# Reshaping a minibinder against a peptidase A2 domain protein

The target was a peptidase A2 domain-containing protein, possibly a single domain of it. Its site combined a helix, strands and loops, with hydrophobic side chains lying among charged ones.

Target sequence: MIRQRFREERSSLWVVLRPVAEVILEKDSFAVEIPMYVDSGADVSMIPFRFGRALGFKQEREDTIQEIKGVSGAGVPYILKEVTLVLNGKRLKVRMAWALVEEVPMLMGRMDIFDKFRVVFDERSGWIDFEE

Starting minibinder, 74 residues: REQYLIVFRYFASFLPDDKELKEIIEEFINSDSDLIDIVTRFFKALRKHADNPNFSAEFVDDLGEQIVEFIEEQ

Co-folded model of the target and the binder:
Amino acid sequence: MIRQRFREERSSLWVVLRPVAEVILEKDSFAVEIPMYVDSGADVSMIPFRFGRALGFKQEREDTIQEIKGVSGAGVPYILKEVTLVLNGKRLKVRMAWALVEEVPMLMGRMDIFDKFRVVFDERSGWIDFEE
Amino acid sequence: REQYLIVFRYFASFLPDDKELKEIIEEFINSDSDLIDIVTRFFKALRKHADNPNFSAEFVDDLGEQIVEFIEEQ
Repeated sequence: MIRQRFREERSSLWVVLRPVAEVILEKDSFAVEIPMYVDSGADVSMIPFRFGRALGFKQEREDTIQEIKGVSGAGVPYILKEVTLVLNGKRLKVRMAWALVEEVPMLMGRMDIFDKFRVVFDERSGWIDFEE
Repeated sequence: REQYLIVFRYFASFLPDDKELKEIIEEFINSDSDLIDIVTRFFKALRKHADNPNFSAEFVDDLGEQIVEFIEEQ
């Protein structure tokens, strides 16, 4: 029903196929249209600082700065925000990690998304399906 | 207060040779210095490195101002 397509990307070694979903994120009167990597290994979805600002995000009294720890070094600071994620016209309330840094990937993670669909990664055919 | 240590340590990790950033973080950890003063000084020091791809001048200014505005509203 909801179908997205693997996209070719050039890495340093070869051309790879990546699962990418075109989504619209909406908050109040603001919206951005972005490609997000569909990542079943990511616990939470994530966007760079500038996209959160475009959605009108700011730190609010109820917010807490948390961190996502990587393999090494200091963890990436973020604030969890609720947005409407629109995927092929389907609207979802999704909690999003608004990174307080710019150099992070746009990830569609598991929280609020993967338990609402049967997600099929069919790289052989080139399709990603989100089945209700 | 302590949530901002996550932010400070993250950015300082890209600049291990910057003594000013380290000193500000140690003051933050070891004293009850005014939070707005600490944040202002940290982002001013970070601003000096705006040629780093992780720290554009626009980003540093915007993030620093947002944090200060939030603290002032509390």

Binder helix 1 lay against target Ile65, Gln66, Glu67, Val76, Pro77 and Val101. Helix 4 covered target Phe49, Arg53 and the loop stretches Lys58 to Arg61 and Leu100 to Glu102. Each step made replacements in the best design so far, the current lead. Nothing was measured: all structures and binding effects were computed predictions.

## Step 1: Asn54Ala

Taken alone, Asn54Ala was predicted to bind about as tightly as the starting design, which remained the lead. Either side chain at this loop position only grazed target Glu103, so there was apparently little to lose.

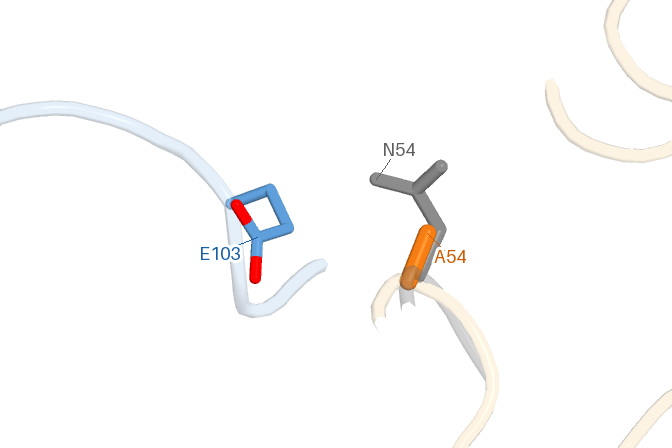
Asn54Ala beside target Glu103, with the old side chain gray, the new one orange and the target blue. Here and below, any dashes link polar atoms that lie close in one sampled model; a bond that most other predictions lack is treated as absent in the text.

## Step 2: Tyr4Asn, Ile6Ser, Phe70Gln and Gln74Glu

The computed verdict on these replacements was a loss, and they were dropped. Binder Tyr4, Ile6 and Phe70 had rested against target residues including Ile65, Pro77 and Arg61, respectively. Smaller polar groups may have sacrificed that packing, but the variant could not be placed reliably on the target.

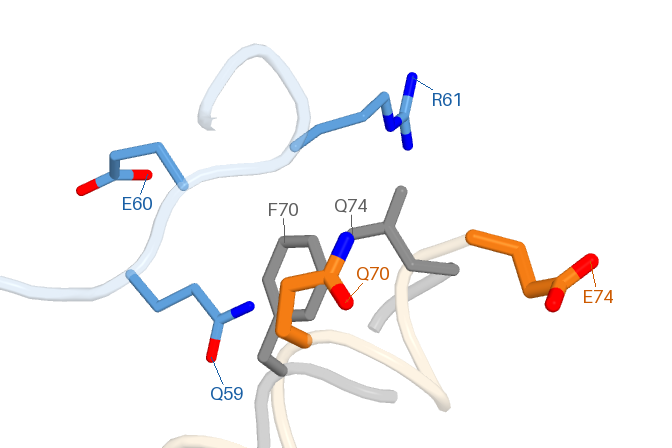
Phe70Gln and Gln74Glu near target Gln59, Glu60 and Arg61.

## Step 3: Gln3Ile, Ile6Gln and Tyr10Val

Grafting this set onto the current lead loosened its predicted grip, so it was discarded. Binder Gln3 had hydrogen-bonded to the backbone of target Ile65, which an isoleucine side chain cannot do, while binder Ile6 and Tyr10 had flanked target Pro77. The new arrangement was too uncertain to show which change mattered.

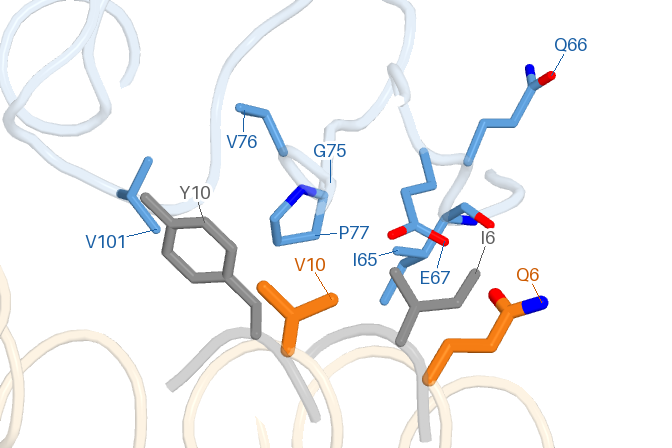
Tyr10Val and Ile6Gln with target Gln66, Glu67, Val76, Pro77 and Val101.

## Step 4: Pro53Asn, Leu63Asp, Gln66Asp and Phe70Gln

With these replacements, the binder was expected to be a far looser partner, and the lead stood. No dependable model of the complex emerged. Binder Leu63 had nestled against target Phe49 and Leu100, where burying a charged aspartate would plausibly be costly.

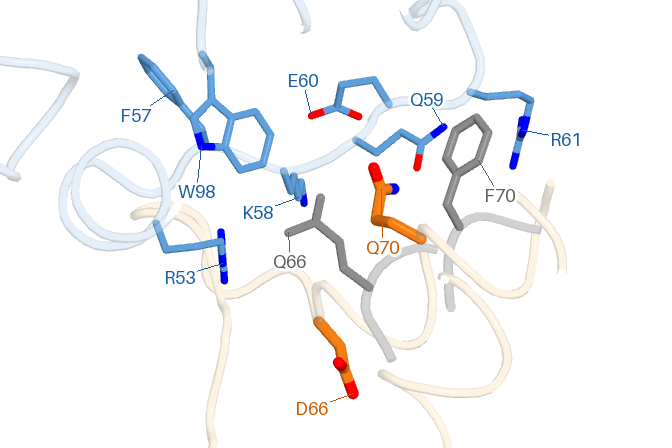
Phe70Gln and Gln66Asp with target Arg53, Lys58 to Arg61 and Trp98.

## Step 5: Phe14Leu

On its own, Phe14Leu was predicted to bind more tightly, and the variant became the current lead. Neither side chain at this helix 1 position touched the target consistently, so the contacts did not explain the gain.

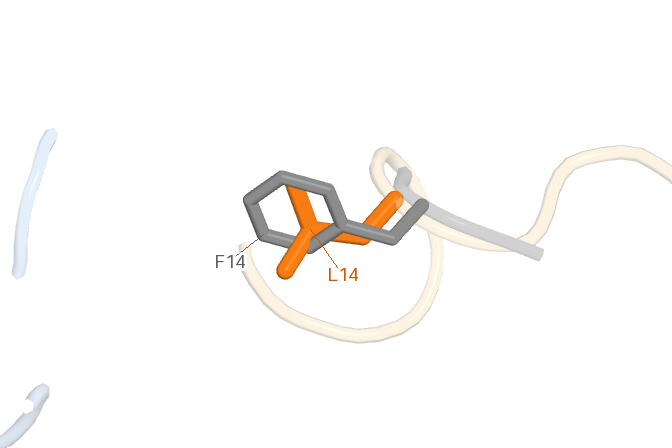
Phe14Leu, with no target residue close enough to draw.

## Step 6: Asp62Glu

The binding prediction for Asp62Glu was essentially no change, and it was not adopted. The longer acid kept the salt bridge to target Arg53 and the packing against Phe49, suggesting that either length could present the charge. Elsewhere, binder Gln66 lost contact with target Lys58.

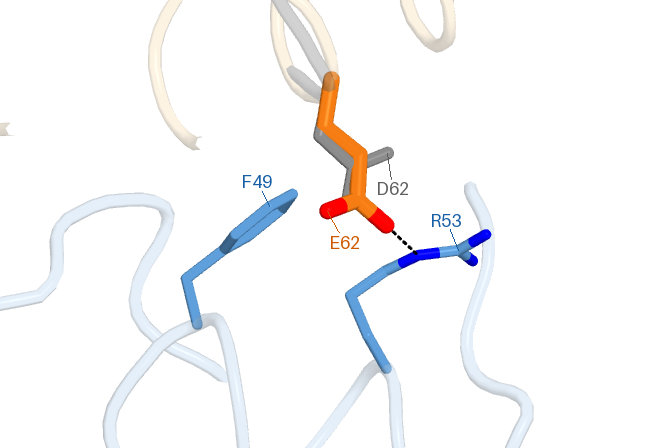
Asp62Glu beside target Phe49 and Arg53.

## Step 7: Ile6Thr, Tyr10Trp, Ser13Asn and Phe59Val

Adding these replacements weakened the modelled hold, and they were set aside. Binder Thr6 no longer reached target Ile65 or Gln66, and binder Trp10 traded target Val76 for Glu103. Binder Val59 gained target Arg50 but lost Leu100 and Val101. Reduced hydrophobic coverage was a likely cause, although binder Asn13 settled against target Ala74.

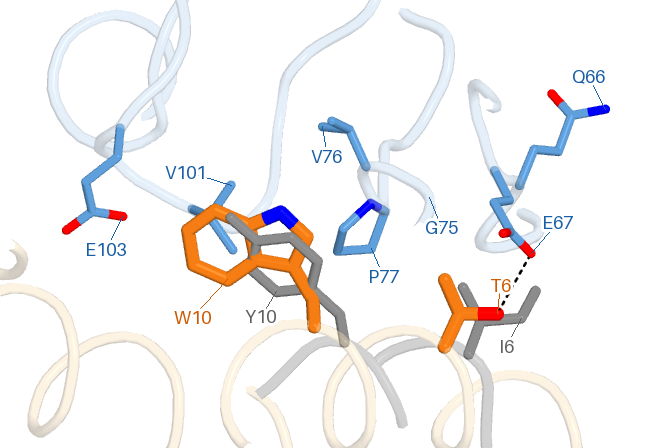
Tyr10Trp and Ile6Thr with target Glu67, Val76, Pro77, Val101 and Glu103.

## Step 8: Ile6Lys, Phe59Arg, Leu63Ile and Gln66Asp

Built into the binder, this set made a far looser predicted partner and was rejected. Binder Arg59 sat near the like charge of target Arg50, and neither it nor binder Ile63 reached target Leu100. Binder Asp66 paired with target Arg53, but binder Asp62 lost that salt bridge. A new hydrogen bond from binder Lys6 to the target Ile65 backbone evidently could not compensate.

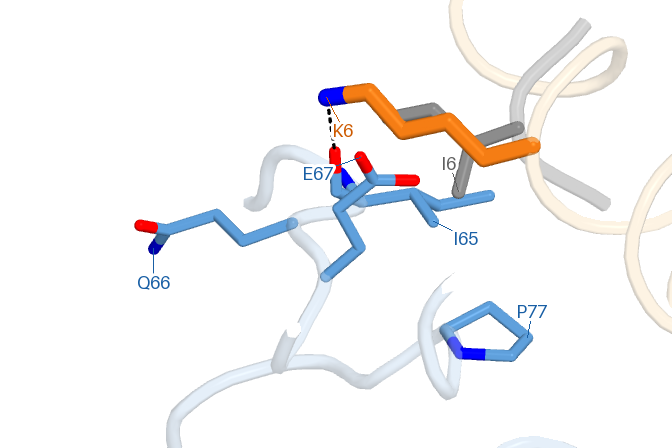
Ile6Lys with target Ile65, Gln66, Glu67 and Pro77.

## Step 9: Ser13Lys, Ile29Glu, Asp34Pro and Asn54Pro

This variant was predicted to bind about as well as the current lead, which stayed. Binder Lys13 and Pro54 made closer contact with target Ala74 and Glu103, respectively, while binder positions 29 and 34 remained outside the interface. Extra contact at the rim seemed to be worth little.

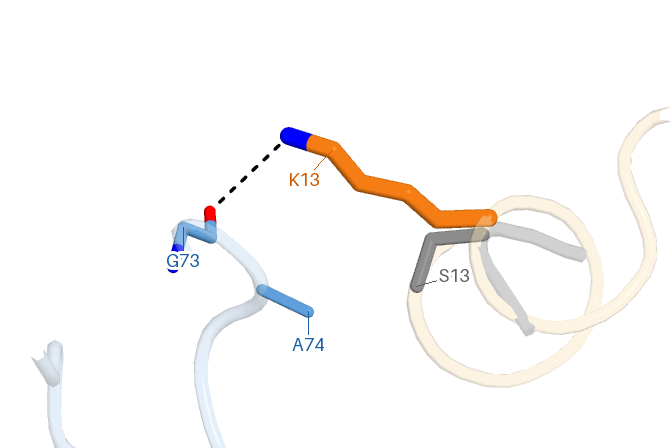
Ser13Lys near target Gly73 and Ala74.

## Step 10: Gln3Asn, Tyr4Leu, Phe70Trp and Gln74Tyr

The computed result was a large loss, and nothing was kept. The shorter binder Asn3 lost hydrogen bonds to target Gln59 and the Ile65 backbone, and binder Leu4 made no lasting contact. Binder Trp70 and Tyr74 gained hydrogen bonds to the backbone of target Glu60 and Arg61, respectively, but these apparently did not offset the losses.

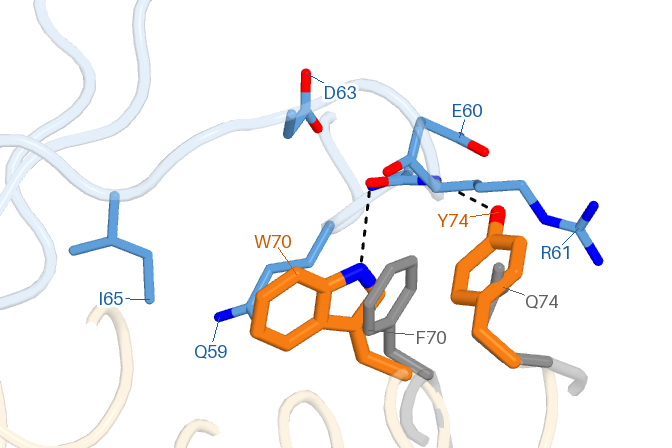
Phe70Trp and Gln74Tyr with target Gln59, Glu60, Arg61 and Ile65.

## Step 11: Ile6Ala, Phe11Lys, Phe59Leu and Phe70Leu

Introducing these replacements greatly loosened the predicted grip, so the lead was retained. The set shrank binder side chains that had covered target Pro77, Phe49 and Arg61, and put a charge where binder Phe11 had met target Val101. Lost packing was a reasonable inference, though the variant's position was unresolved.

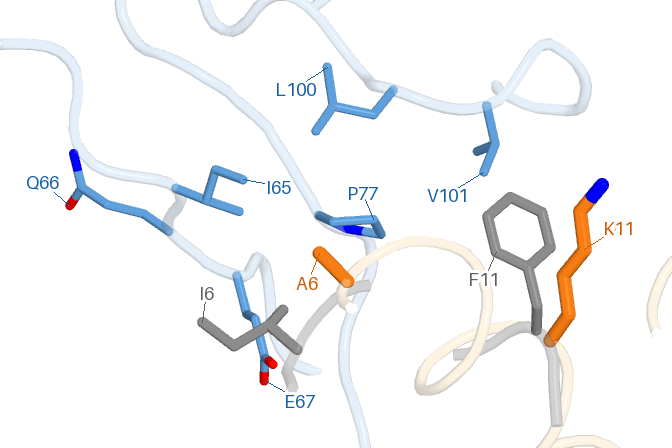
Ile6Ala and Phe11Lys with target Ile65, Pro77, Leu100 and Val101.

## Step 12: Phe70Tyr

With Phe70Tyr, the binder was expected to be much the same partner, and phenylalanine stayed. Both rings lay along target Gln59, Glu60 and Arg61, a polar loop that seemed to accommodate the added hydroxyl without rewarding it.

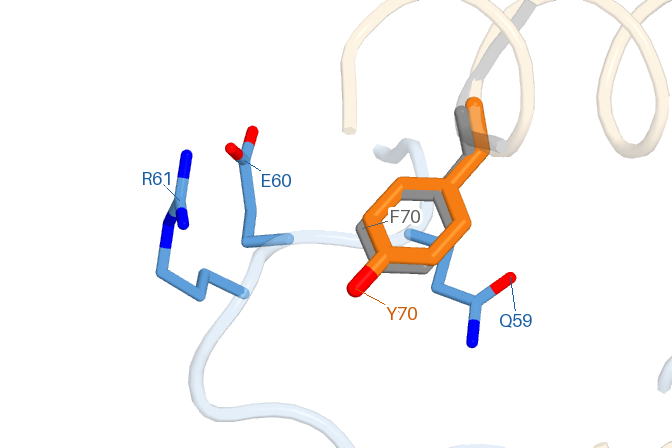
Phe70Tyr against target Gln59, Glu60 and Arg61.

## Step 13: Ala50Ser, Gln66Met and Glu73Ser

Taken together, these replacements gave far tighter predicted binding, and all entered the current lead. Binder Gln66 had touched only target Lys58, whereas methionine also reached Phe49, Arg53 and Trp98. Its flexible, nonpolar chain suits aromatic rings and the aliphatic stems of basic residues. Binder Tyr4 also gained packing against target Gln59. Binder positions 50 and 73 had no persistent contacts, making Met66 the likeliest contributor, though this step did not isolate it.

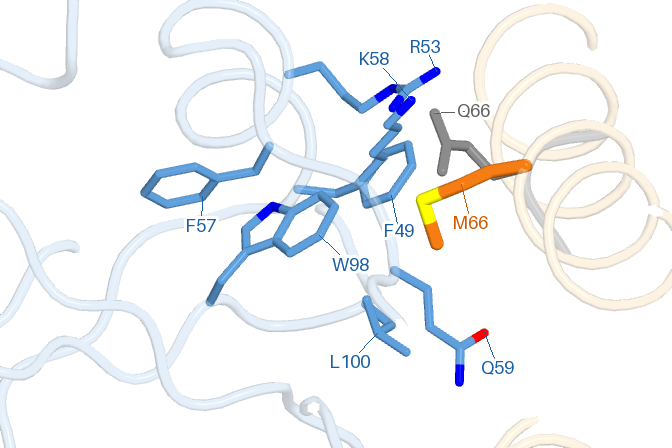
Gln66Met among target Phe49, Arg53, Lys58 and Trp98.

## Step 14: Met66Asp

The binding prediction for Met66Asp was a loss, so methionine remained. Aspartate formed salt bridges with target Arg53 and Lys58, and binder Glu69 also paired with that lysine, but packing against target Phe49 and Trp98 vanished. Despite its positive charges, this patch appeared to prefer nonpolar bulk, perhaps because ion pairs must repay the cost of shedding water.

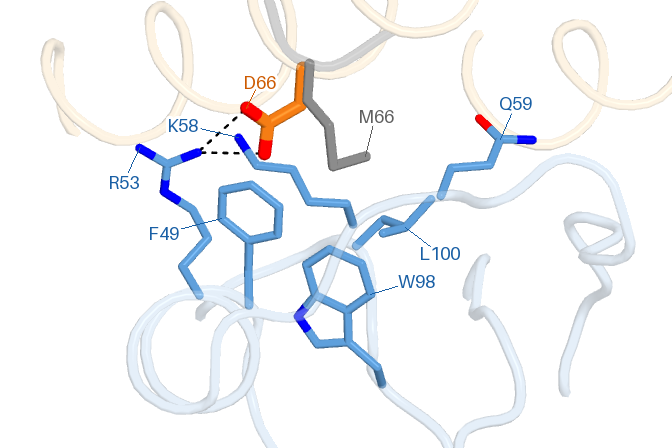
Met66Asp among target Phe49, Arg53, Lys58 and Trp98.

## Step 15: Asn54Ala

Grafting Asn54Ala onto this newer lead left its modelled grip about the same, and it was not retained. Alanine now rested against target Glu103, which asparagine had only brushed, without evident benefit.

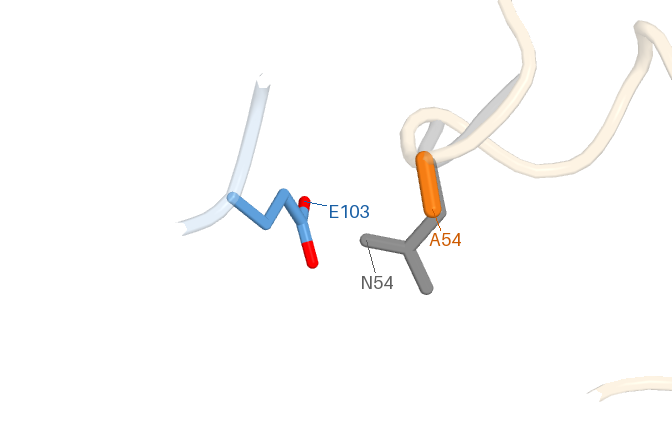
Asn54Ala next to target Glu103.

## Step 16: Gln3Leu

Carrying Gln3Leu, the binder was predicted to be a looser partner, and glutamine was kept. Leucine packed against target Thr64 and Ile65 but could not hydrogen-bond to Gln59 or the Ile65 backbone. That polar anchoring seemed to outweigh added packing, including new contact between binder Tyr10 and target Ala74 and Gly75.

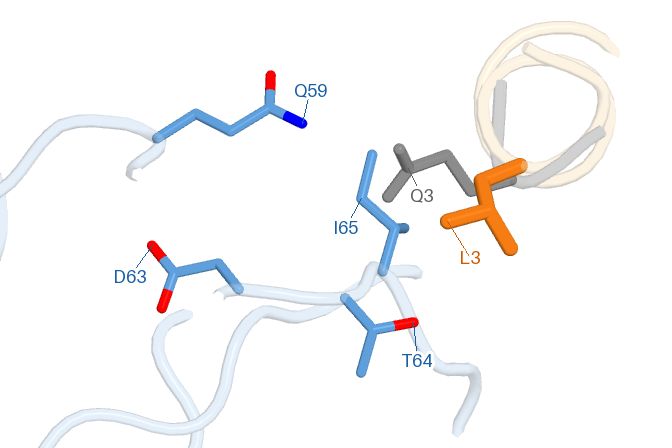
Gln3Leu with target Gln59, Asp63, Thr64 and Ile65.

## Step 17: Asn54Ala, Glu69Asp and Glu72Lys

This variant roughly matched the current lead in predicted binding and did not replace it. Binder position 54 still skimmed target Glu103. Binder positions 69 and 72 had no stable target contacts, which may explain why even a charge reversal was tolerated.

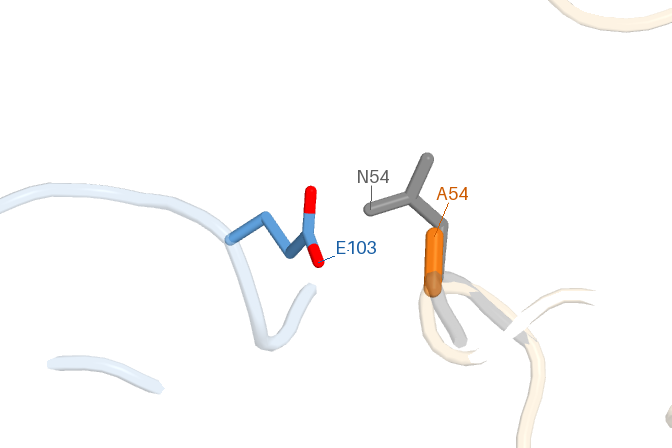
Asn54Ala with target Glu103.

## Step 18: Glu2Ser, Glu23Asp, Asn54Ala and Ile71Leu

The computed verdict was a gain, and the whole set was carried forward. The contacts offered no explanation: binder Ala54 only grazed target Glu103, the other positions did not engage the target, and binder Gln3 lost its hydrogen bond to target Gln59. Asn54Ala had been neutral alone, pointing to the other replacements or their combination.

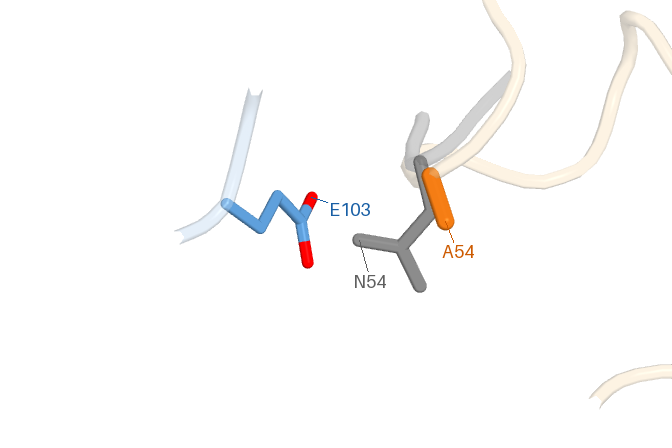
Asn54Ala near target Glu103.

## Step 19: Tyr4Glu, Phe11Tyr and Ser13Pro

Adding these replacements left the predicted grip about unchanged, and the lead stood. Binder Glu4 gave up tyrosine's contacts with target Gln59 and Ile65, and binder Pro13 lost a faint touch on target Ala74. Binder Tyr11 exchanged packing against target Val101 for a hydrogen bond to the Leu100 backbone, while binder Met66 gained target Gln59. Gains and losses may have cancelled.

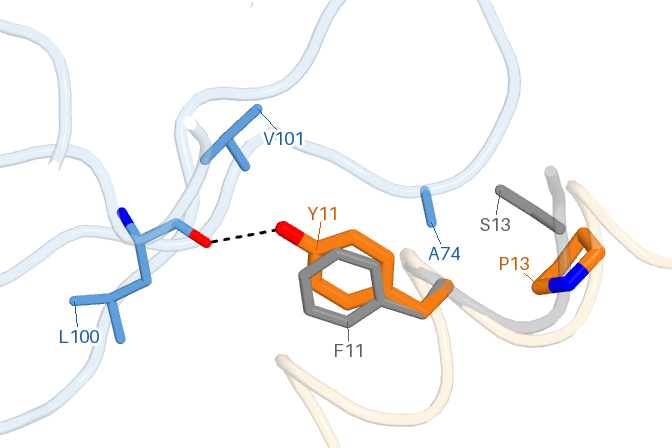
Phe11Tyr and Ser13Pro with target Ala74, Leu100 and Val101.

## What the target wants from a binder

The best design came from step 18 and was predicted to bind far better than the start, with a confidently modelled interface. It carried Glu2Ser, Phe14Leu, Glu23Asp, Ala50Ser, Asn54Ala, Gln66Met, Ile71Leu and Glu73Ser.

Final sequence: RSQYLIVFRYFASLLPDDKELKDIIEEFINSDSDLIDIVTRFFKALRKHSDNPAFSAEFVDDLGEMIVEFLESQ

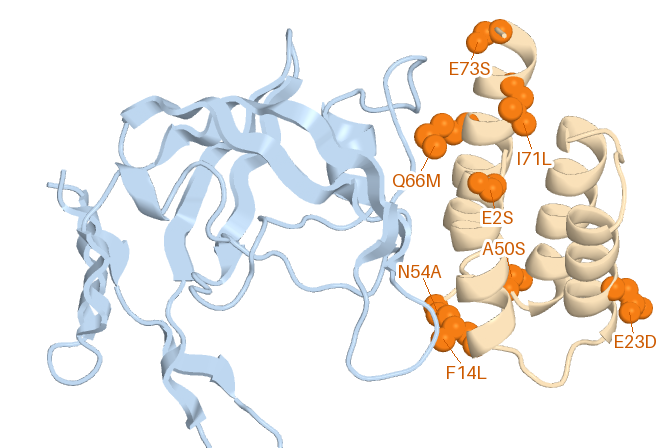
The final complex, with the target pale blue, the binder pale orange and side chains that differ from the start as orange spheres.

On binder helix 4, the predictions favored hydrophobic coverage around target Phe49, Trp98 and Leu100, supplied by Phe59, Leu63 and Met66. Either acid served at binder position 62 opposite target Arg53, and either phenylalanine or tyrosine at position 70.

On helix 1, they favored binder Gln3 for its hydrogen bond to the target backbone, with binder Ile6, Val7 and Tyr10 covering the surface around target Ile65 and Pro77. Binder Val7 was never varied, and positions 6, 10, 59 and 63 changed only in groups, so their individual needs remained inferences. Some gains came from positions with little or no target contact, making those worth exploring too.

The predictions argued against shrinking or charging the central hydrophobic side chains, replacing binder Gln3 with a nonpolar residue, or trading the packing of binder Met66 for salt bridges.